User: My target is a DUF1904 domain-containing protein from an unclassified Spiroplasma: MPIIKFSGTTQKQIEEYSKKVDEICELIVAKKENIFFINQDVDVVRGNGEYSIIVNVEWMSRLDKQQIFADHLKSFFGKEGTTVGVIFYDINEKFYLNGKKVG

My starting antibody Fv is: VH: EVQLVQSGAEVKKPGASVKVSCKASGYTFTDYFIHWVRQAPGQGLEWMGRIMTSFGYANYAQKFQGRVTMTRDTSISTAYMELSRLRSDDTAVYYCARGEFLYWGQGTLVTVSS VL: QSVLTQPPSVSEAPRQRVTISCSGSSSNIGDYDVHWYQQLPGKAPKLLIYYDDERSAGVSDRFSGSKSGTSASLAISGLQSEDEADYYCAAYDMSTDEYVFGGGTKLTVL

A model of the two together, with the target as the first chain:
Amino acid sequence: MPIIKFSGTTQKQIEEYSKKVDEICELIVAKKENIFFINQDVDVVRGNGEYSIIVNVEWMSRLDKQQIFADHLKSFFGKEGTTVGVIFYDINEKFYLNGKKVG
Amino acid sequence: EVQLVQSGAEVKKPGASVKVSCKASGYTFTDYFIHWVRQAPGQGLEWMGRIMTSFGYANYAQKFQGRVTMTRDTSISTAYMELSRLRSDDTAVYYCARGEFLYWGQGTLVTVSS
Amino acid sequence: QSVLTQPPSVSEAPRQRVTISCSGSSSNIGDYDVHWYQQLPGKAPKLLIYYDDERSAGVSDRFSGSKSGTSASLAISGLQSEDEADYYCAAYDMSTDEYVFGGGTKLTVL
């Protein structure tokens, strides 16, 4: 059940990315009604001064899908040389939506 | 209106290749995968693979690995499936389908005969 | 042999109820959603049920899906002659990273 949190992006960038939700859900084997795109509304200051984006993904473990999803995020957000870091967190059986466990 | 329109029927000899096209309309082509599924006469559905139309990444069923190539041309919203080294048991109707399999092409009969 | 096992055929009288089973494993139905398709002769498959039990738009509430463990079922109530078709289950299989279809079930309304 993916919760996808973005640091260093604009709201417009996230909204444009979310238009690919059907593709994303198929790529990582998720349901549309259970995916969230969250703007953390913060700047990222990387130690080398380069503009960077950090994406935190909280999900039911999909170890075999980590690389392809990281590539998908980099392909969209990594334009013009922007560095895109992606971190995955397993939340197995800890996500409840309207009181129902969804993953 | 979402439509997937495939190229016409083909007759091929064993050892040849076939390339089937699937032209999409009525939606943003690069927002969805295109899947390819075939059905031999009197048989069930068999998934062949898919292509991520946005940047061309393809996944193939193991059975077809090495013989199938899936590509697309985003400028004309068209996906392609090419199957090489054809043999008689490749005779089938080949379908394209948009991701989540809600919209299907009309099917393309490929007949492989000596 | 299909990865997902369906009976080759089922039959039942008009206005009755029939179920079509789909048996898989923990690598597919056990962890991933089941979809159901209807295929009329000479036509492309039509999505009936997705995400185990959700009906596609325009599909009659006579059709319902369910899943338990590694098995799924499609139920059709109030059988009509136009329900005669081939029915397929499908799911993602994580062990092969492929989509898999059942072998299909031919429904006859007698």
């Amino acid at each position: 059940m993916p919760i996808i949190k973005f640091s260093g992006t604009t709201q417009k960038q996230i909204e444009e990315y979310s238009k690919k939700v059907d593709e994303i859900c198929e790529l990582i084997v998720a349901k549309k009604e259970n995916i969230f795109f969250i703007n953390q509304d913060v700047d990222v200051v990387r130690g080398n001064g380069e503009y960077s984006i950090i994406v935190n993904v909280e999900w039911m473990s999909r170890l075999d899908k980590q690389q392809i999803f990281a590539d998908h995020l980099k392909s969209f957000f990594g334009k013009e040389g922007t560095t895109v870091g992606v971190i995955f967190y397993d939340i197995n059986e800890k996500f409840y939506l309207n009181g129902k466990k969804v993953g | 209106e979402v439509q997937l329109v495939q190229s016409g029927a083909e007759v091929k000899k064993p050892g040849a290749s076939v390339k089937v096209s699937c032209k999409a309309s009525g939606y943003t082509f690069t927002d969805y995968f295109i899947h390819w599924v075939r059905q031999a006469p009197g048989q069930g559905l068999e998934w062949m693979g898919r292509i991520m139309t946005s940047f061309g990444y393809a996944n193939y069923a193991q059975k077809f690995q090495g013989r199938v190539t899936m590509t697309r041309d985003t400028s004309i919203s068209t996906a392609y499936m090419e199957l090489s080294r054809l043999r008689s048991d490749d005779t089938a109707v080949y379908y394209c389908a948009r991701g989540e399999f809600l919209y299907w092409g009309q099917g393309t009969l490929v007949t492989v005969s000596s | 042999q299909s990865v997902l096992t369906q009976p080759p055929s089922v039959s039942e009288a008009p206005r009755q109820r029939v179920t079509i089973s789909c048996s898989g494993s923990s690598s597919n139905i056990g962890d991933y959603d089941v979809h159901w398709y209807q295929q009329l002769p000479g036509k492309a498959p039509k999505l009936l049920i997705y995400y185990d039990d959700e009906r596609s738009a325009g599909v009659s509430d006579r059709f319902s899906g369910s899943k338990s463990g590694t098995s799924a079922s499609l139920a059709i109530s109030g059988l009509q002659s136009e329900d005669e078709a081939d029915y397929y289950c499908a799911a993602y299989d994580m062990s092969t990273d492929e989509y898999v279809f059942g072998g299909g079930t031919k429904l006859t309304v007698l």

Where does it sit?

Model: On a largely helical patch spanning Lys19 to Lys32 and Arg62 to Ser75. All structures and binding effects here are computed, not measured. H: and L: mark the antibody's heavy and light chains, target residues have no prefix, and numbering is sequential along each chain.

User: Does H:p.Thr53Ile + H:p.Phe55Ile make this a weaker binder?

Model: Not weaker; predicted to be much stronger, in fact. H:Thr53 only grazes Glu23, whereas H:Ile53 makes a backbone hydrogen bond to it. H:Ile55 keeps His72 but leaves Ser75. H:Ser54 gains hydrogen bonds to Glu23 and His72, and H:Asp31 settles against Lys20, though L:Tyr92 loses its bond to Lys65. Together, the swaps seem to seat CDR-H2 better. This candidate becomes the incumbent, the design to build on and beat.

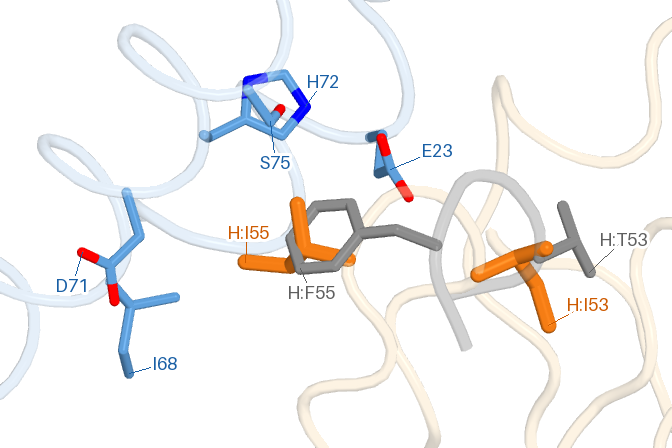
H:p.Thr53Ile + H:p.Phe55Ile near Glu23, His72 and Ser75, with old side chains gray, new ones orange and target residues blue. In every panel, a dashed line is a polar contact in that particular model; a bond that most other predictions lack is treated as absent in the text.

User: What would you expect H:p.Asp31Asn + H:p.Phe33Ile to do to binding?

Model: Probably weaken it greatly, with no reliable pose emerging. Asparagine lacks the charge for H:Asp31's salt bridge to Lys20, and isoleucine lacks the flat ring that H:Phe33 lays across Glu23, Glu26 and Leu27. Either could matter. The incumbent stays.

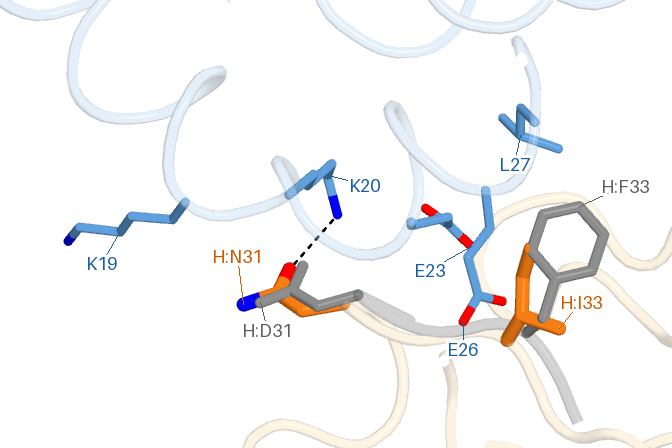
H:p.Asp31Asn + H:p.Phe33Ile near Lys20, Glu23, Glu26 and Leu27.

User: Does H:p.Met52Ala + L:p.Tyr99Asp impair binding?

Model: No; predicted binding is left about intact. H:Ala52 keeps Glu23 but loses methionine's reach to Leu27 and His72, while neither residue at L:99 steadily touches the target. Glu26 loses its H:Arg50 salt bridge and H:His35 packing. H:Ile55 picks up Ile68, perhaps compensating. Neither swap is kept.

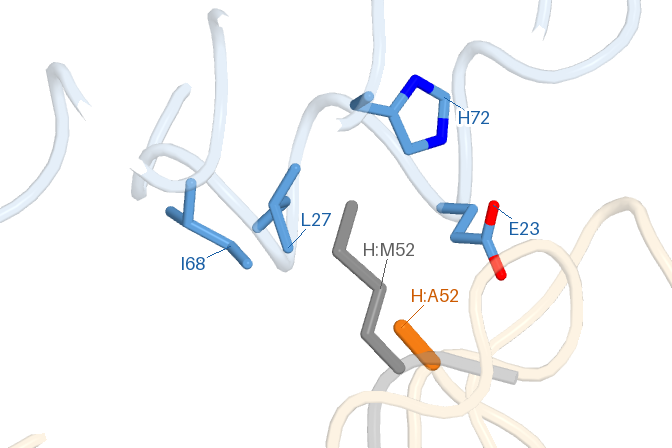
H:p.Met52Ala near Glu23, Leu27, Ile68 and His72.

User: Can I order H:p.Gly99Asp + L:p.Tyr32Asp without worrying about losing binding?

Model: No, binding likely drops sharply, and the placement becomes uncertain. H:Gly99 just brushes Glu26, so aspartate could crowd and repel that carboxylate. The other aspartate replaces a ring resting on hydrophobic Val29 with a charge. Both are discarded.

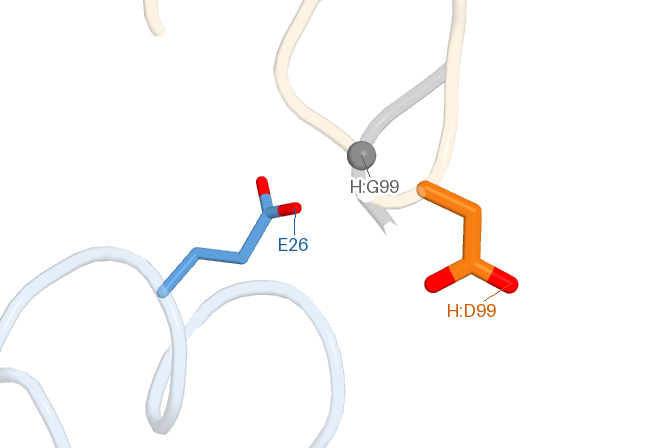
H:p.Gly99Asp beside Glu26.

User: Indicate whether H:p.Ile53Leu + L:p.Asp97Glu raises, lowers or preserves binding.

Model: Lowers it greatly in the prediction, leaving no dependable pose. Leucine's different branching might shift the backbone that bonds to Glu23. L:Asp97 pairs with Lys65 but also neighbours Asp64, so a longer acid might be badly placed. These are guesses for such conservative swaps. The incumbent stands.

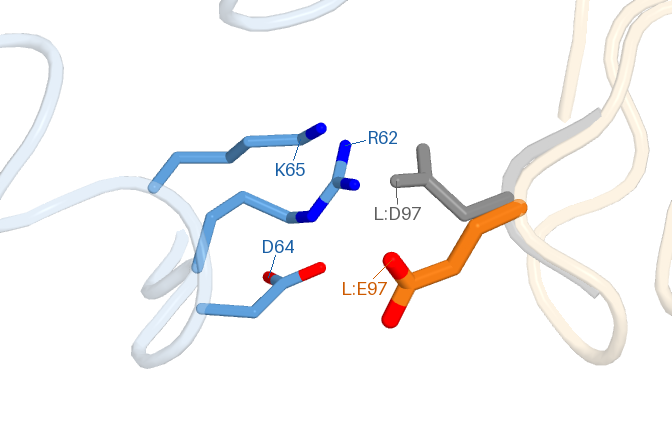
L:p.Asp97Glu, overlaid on the incumbent's pose, near Arg62, Asp64 and Lys65.

User: Identify the impact of L:p.Tyr32Ile + L:p.Asp97Thr on binding strength.

Model: Predicted strength decreases steeply, and no trustworthy complex forms. Isoleucine is hydrophobic but may not cover Val29 as tyrosine does. Threonine removes the like charge near Asp64, but also gives up the Lys65 salt bridge. Neither carries forward.

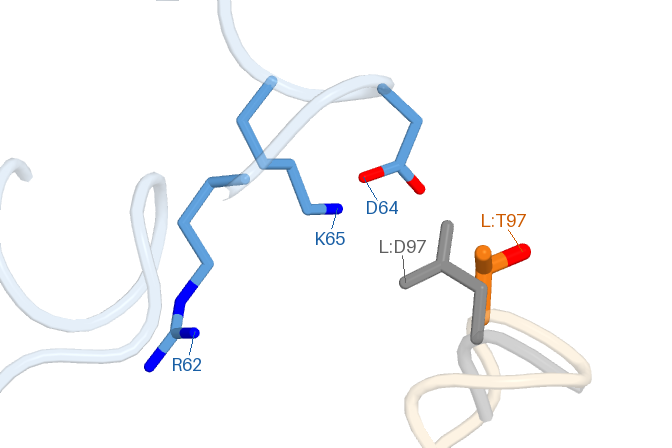
L:p.Asp97Thr near Arg62, Asp64 and Lys65.

User: Might H:p.Met52Ala + L:p.Tyr32Phe make it a weaker binder?

Model: Not weaker, just about equivalent in the prediction. H:Ala52 again loses Leu27 and His72 while H:Ile55 gains Ile68. L:Phe32 lies against Val29 as tyrosine does, suggesting the hydroxyl is dispensable. The incumbent remains.

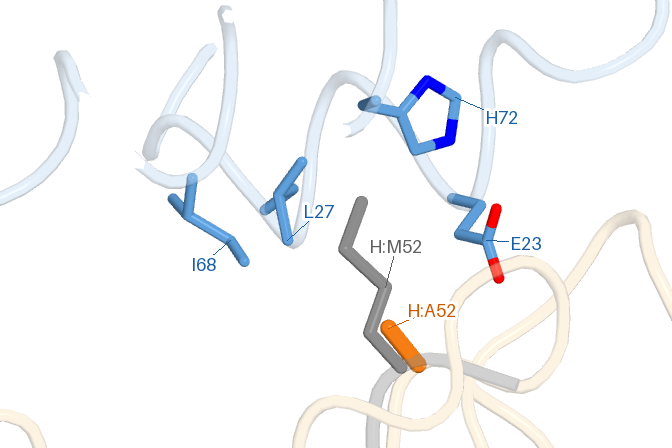
H:p.Met52Ala beside Glu23, Leu27, Ile68 and His72.

User: What should H:p.His35Ser + L:p.Asp33Glu do to binding, if anything?

Model: Probably weaken it severely; the pose is unresolved. H:His35 touches and hydrogen-bonds to Glu26, which serine may be too short to reach. Glutamate keeps L:Asp33's charge, but its length could disturb the Lys31 salt bridge. Both are dropped.

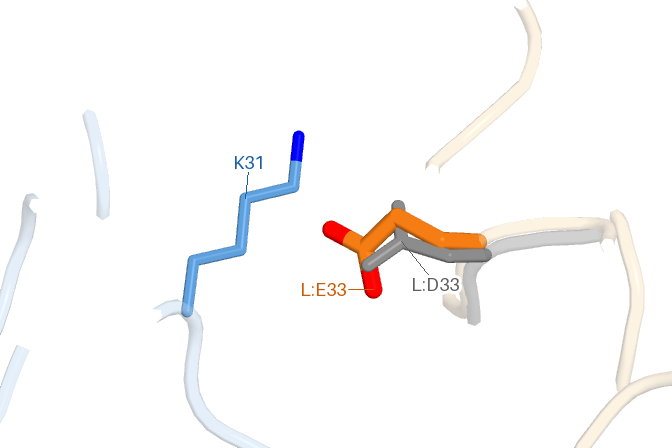
L:p.Asp33Glu, overlaid on the incumbent's pose, beside Lys31.

User: Is binding impaired by H:p.Tyr32Arg + H:p.Ser54Asp?

Model: Yes, predicted binding is badly impaired, without a convincing pose. Arginine could complement Asp22, but replaces a tyrosine that already touches and hydrogen-bonds to it. H:Ser54 bonds to Glu23 and His72, and aspartate there would plausibly repel Glu23. The incumbent holds.

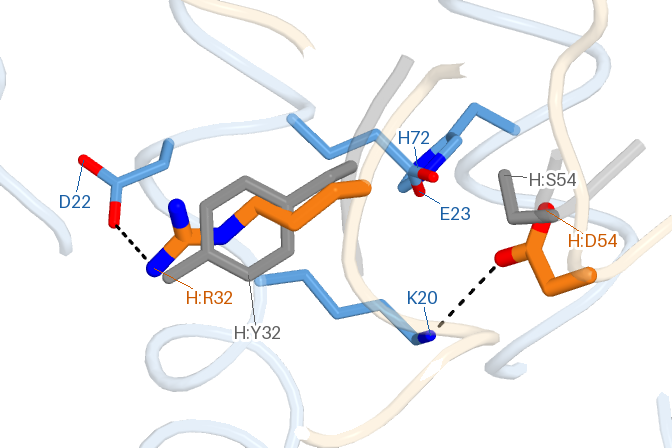
H:p.Tyr32Arg + H:p.Ser54Asp near Asp22, Glu23 and His72.

User: Can I order H:p.Asp31Asn + L:p.Glu54Lys without losing binding?

Model: Yes, binding should improve. H:Asn31 still lies against Lys20, with a hydrogen bond replacing the salt bridge, though the backbone bond to Glu23 goes. L:Lys54 makes no lasting contact, but removes an acid near Glu33. Less repulsion from nearby target acids may explain the gain, though neither swap is isolated. Asparagine's acceptance also points to H:Ile33 as the earlier problem. This candidate is the new incumbent.

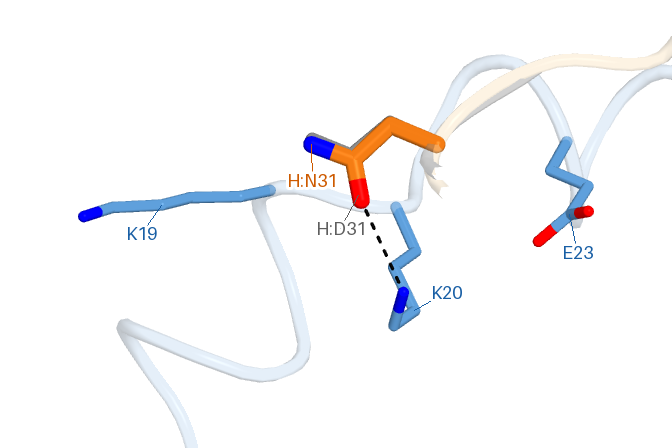
H:p.Asp31Asn near Lys19, Lys20 and Glu23.

User: Does H:p.His35Tyr + H:p.Gly99Lys raise, lower or preserve binding?

Model: It is predicted to lower it heavily, with no settled pose. Both original residues meet Glu26, histidine through a hydrogen bond and glycine only lightly. Lysine offers the opposite charge, but two larger side chains may overfill this space. Neither is retained.

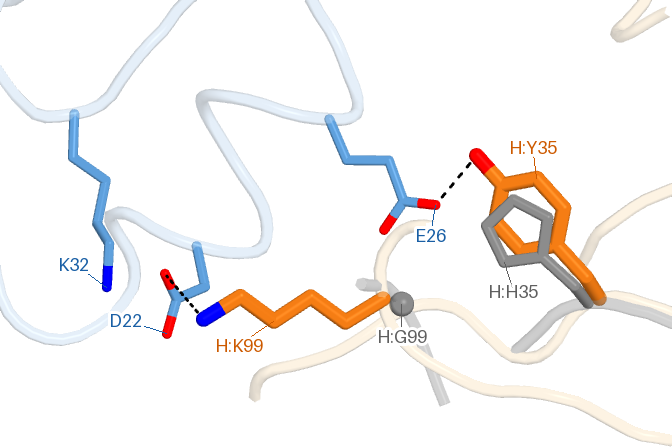
H:p.His35Tyr + H:p.Gly99Lys near Asp22, Glu26 and Lys32.

User: What is the impact of H:p.Tyr57Met + H:p.Glu100Phe?

Model: Computed binding strength decreases greatly. H:Met57 keeps tyrosine's contact with Ile68. H:Phe100 removes a like charge near Asp22, touches Asp22, Cys25 and Glu26, and bonds to Glu26 through its backbone. However, H:Ile53 and H:Ser54 lose their backbone bonds to Glu23, and H:Met52 moves from His72 to Ile68. The local gains may come at the price of unseating CDR-H2. The incumbent stays.

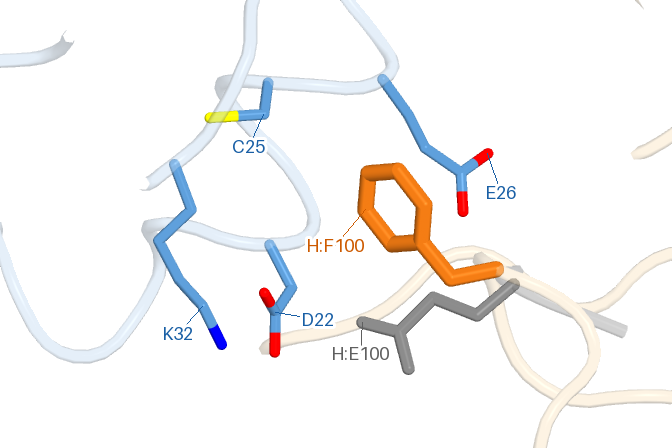
H:p.Glu100Phe near Asp22, Cys25, Glu26 and Lys32.

User: Would H:p.Phe33Gln + L:p.Tyr99Lys give a weaker binder?

Model: Yes, a far weaker one by prediction, and it cannot be placed reliably. Flexible, polar glutamine is probably a poor substitute for the ring over Glu23, Glu26 and Leu27. L:Tyr99 only skims Glu26, so lysine's part is unclear. Both are set aside.

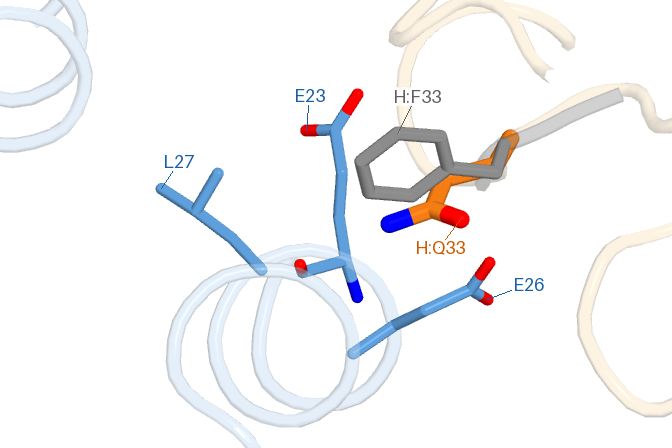
H:p.Phe33Gln, overlaid on the incumbent's pose, near Glu23, Glu26 and Leu27.

User: What do you expect from H:p.Phe33Trp + L:p.Met94Gly?

Model: Probably stronger binding. H:Trp33 keeps phenylalanine's contacts with Glu23, Glu26 and Leu27, and its indole NH adds a hydrogen bond to the Glu23 backbone. H:Asn31 gains Lys19, and H:Arg50 bonds to the Glu26 backbone. L:94 has no persistent contact before or after, making tryptophan the likelier contributor, though an indirect glycine effect is possible. Both swaps enter the incumbent.

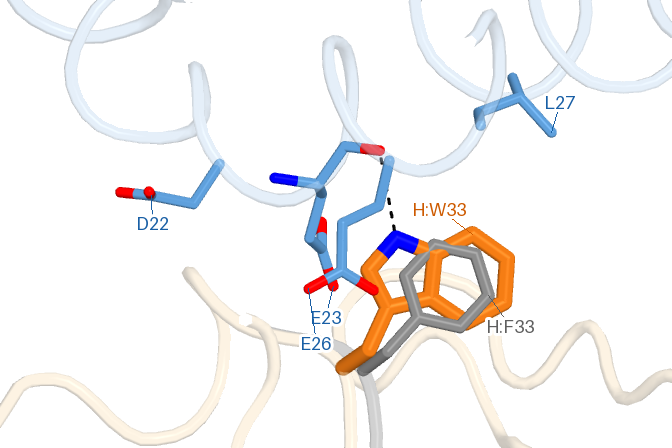
H:p.Phe33Trp near Glu23, Glu26 and Leu27.

User: Does H:p.Arg50Leu + L:p.Tyr32Phe impair binding?

Model: Yes, severely in the prediction, leaving the pose in doubt. Leucine removes a like charge near Lys65, but cannot make arginine's hydrogen bond to the Glu26 backbone. Since L:Phe32 holds Val29 in an earlier, neutral candidate, losing arginine is the likelier cause. The incumbent stands.

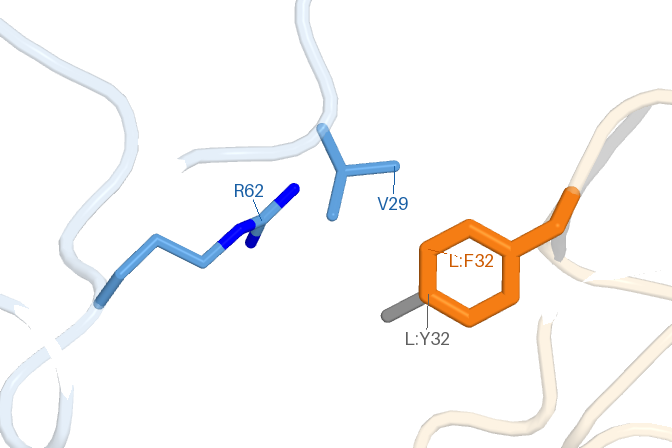
L:p.Tyr32Phe, overlaid on the incumbent's pose, near Val29 and Arg62.

User: Can I safely order H:p.Arg50Tyr + H:p.Met52Asn?

Model: No, binding likely plummets, with no credible pose. Tyrosine lacks arginine's charge and may miss the Glu26 backbone. Asparagine puts a polar group where methionine meets Glu23, Leu27 and His72. Alanine's tolerance there casts suspicion on H:50 again, but does not clear asparagine. Neither is adopted.

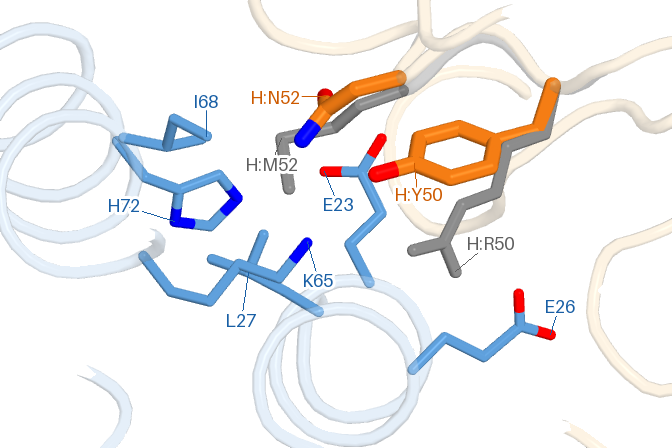
H:p.Arg50Tyr + H:p.Met52Asn, overlaid on the incumbent's pose, near Glu23, Glu26, Leu27 and His72.

User: Is binding raised, lowered or preserved by H:p.Ile53His + H:p.Ser54Tyr?

Model: Greatly lowered, by prediction. H:Tyr54 reaches Lys20, His72, Ser75 and Phe76 and bonds to the Ser75 backbone, while H:Tyr32 gains a bond to Asp22. But both swapped positions lose their hydrogen bonds to Glu23, which H:His53 scarcely meets. Serine's His72 bond, the H:Asn31 contact with Lys19 and the H:Arg50 bond to Glu26 also go. Broader contact apparently cannot replace that network. The incumbent remains.

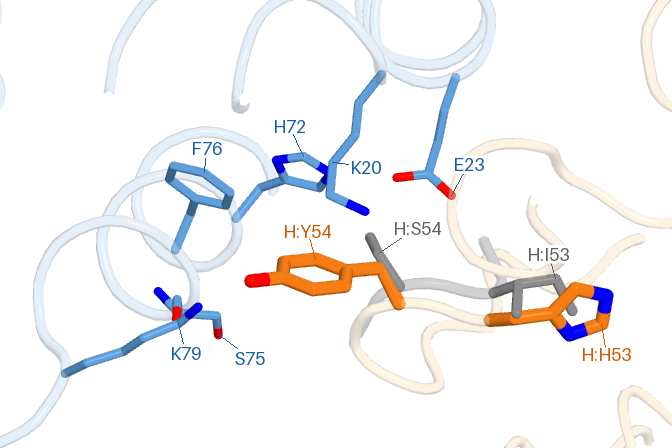
H:p.Ile53His + H:p.Ser54Tyr near Lys20, Glu23, His72, Ser75 and Phe76.

User: Identify the effect of H:p.Tyr32Asn + H:p.Ile55Tyr on binding strength.

Model: Modelled strength decreases sharply, and the placement is unreliable. Asparagine removes the ring against Asp22. Tyrosine may be too bulky where isoleucine meets His72, consistent with the earlier gain when phenylalanine leaves this position. Both are discarded.

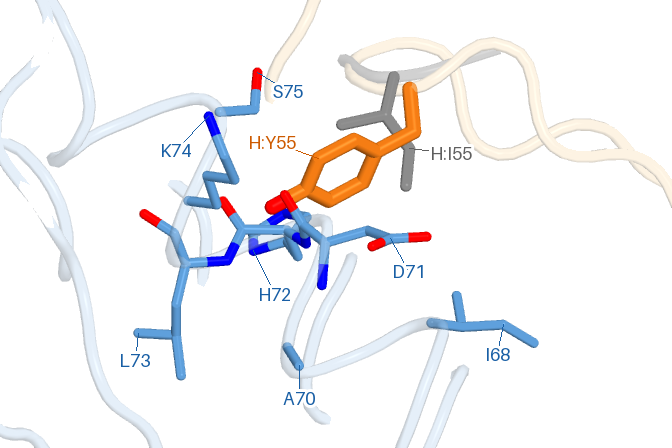
H:p.Ile55Tyr, overlaid on the incumbent's pose, near Ile68, Asp71, His72 and Ser75.

User: Which design comes out best overall?

Model: The one carrying H:p.Asp31Asn + H:p.Phe33Trp + H:p.Thr53Ile + H:p.Phe55Ile + L:p.Glu54Lys + L:p.Met94Gly. It has a confidently modelled interface and is predicted to bind far better than the starting antibody.

Its sequence is: VH: EVQLVQSGAEVKKPGASVKVSCKASGYTFTNYWIHWVRQAPGQGLEWMGRIMISIGYANYAQKFQGRVTMTRDTSISTAYMELSRLRSDDTAVYYCARGEFLYWGQGTLVTVSS VL: QSVLTQPPSVSEAPRQRVTISCSGSSSNIGDYDVHWYQQLPGKAPKLLIYYDDKRSAGVSDRFSGSKSGTSASLAISGLQSEDEADYYCAAYDGSTDEYVFGGGTKLTVL

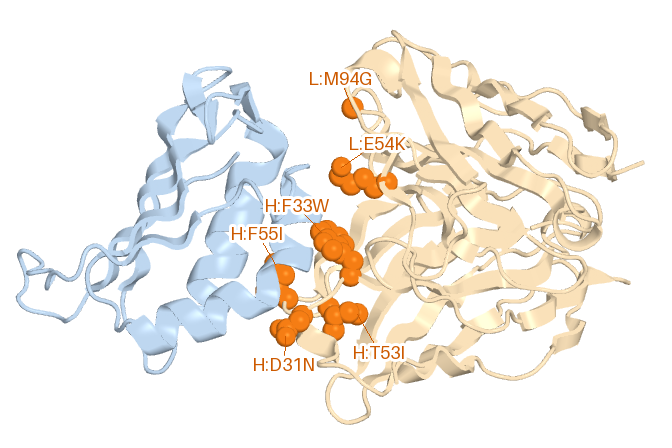
The whole final complex, with the target pale blue, the binder pale orange and side chains differing from the start as orange spheres.

User: What does this target want from a binder?

Model: The predictions favor a close fit around Glu23, Glu26 and Leu27. That means an aromatic at H:33, preferably tryptophan, hydrogen-bonding H:His35 and H:Arg50 at Glu26, and room left by H:Gly99. Along CDR-H2, they favor isoleucines flanking the small H:Ser54, holding Glu23 and His72, while H:52 accepts methionine or alanine.

Around the edge, they favor H:Asn31 at Lys20, a ring at H:32 for Asp22, H:Tyr57 at Ile68 and tyrosine or phenylalanine at L:32 for Val29. L:Asp33, L:Asp97 and H:Glu100 form salt bridges with Lys31, Lys65 and Lys32, respectively.

They argue against acids facing Glu23 or Glu26, removing the contacting rings at H:32, H:33 or L:32, and bulk that trades the Glu23 hydrogen bonds for contacts elsewhere. Because every candidate pairs two swaps, these preferences for individual positions remain inferences.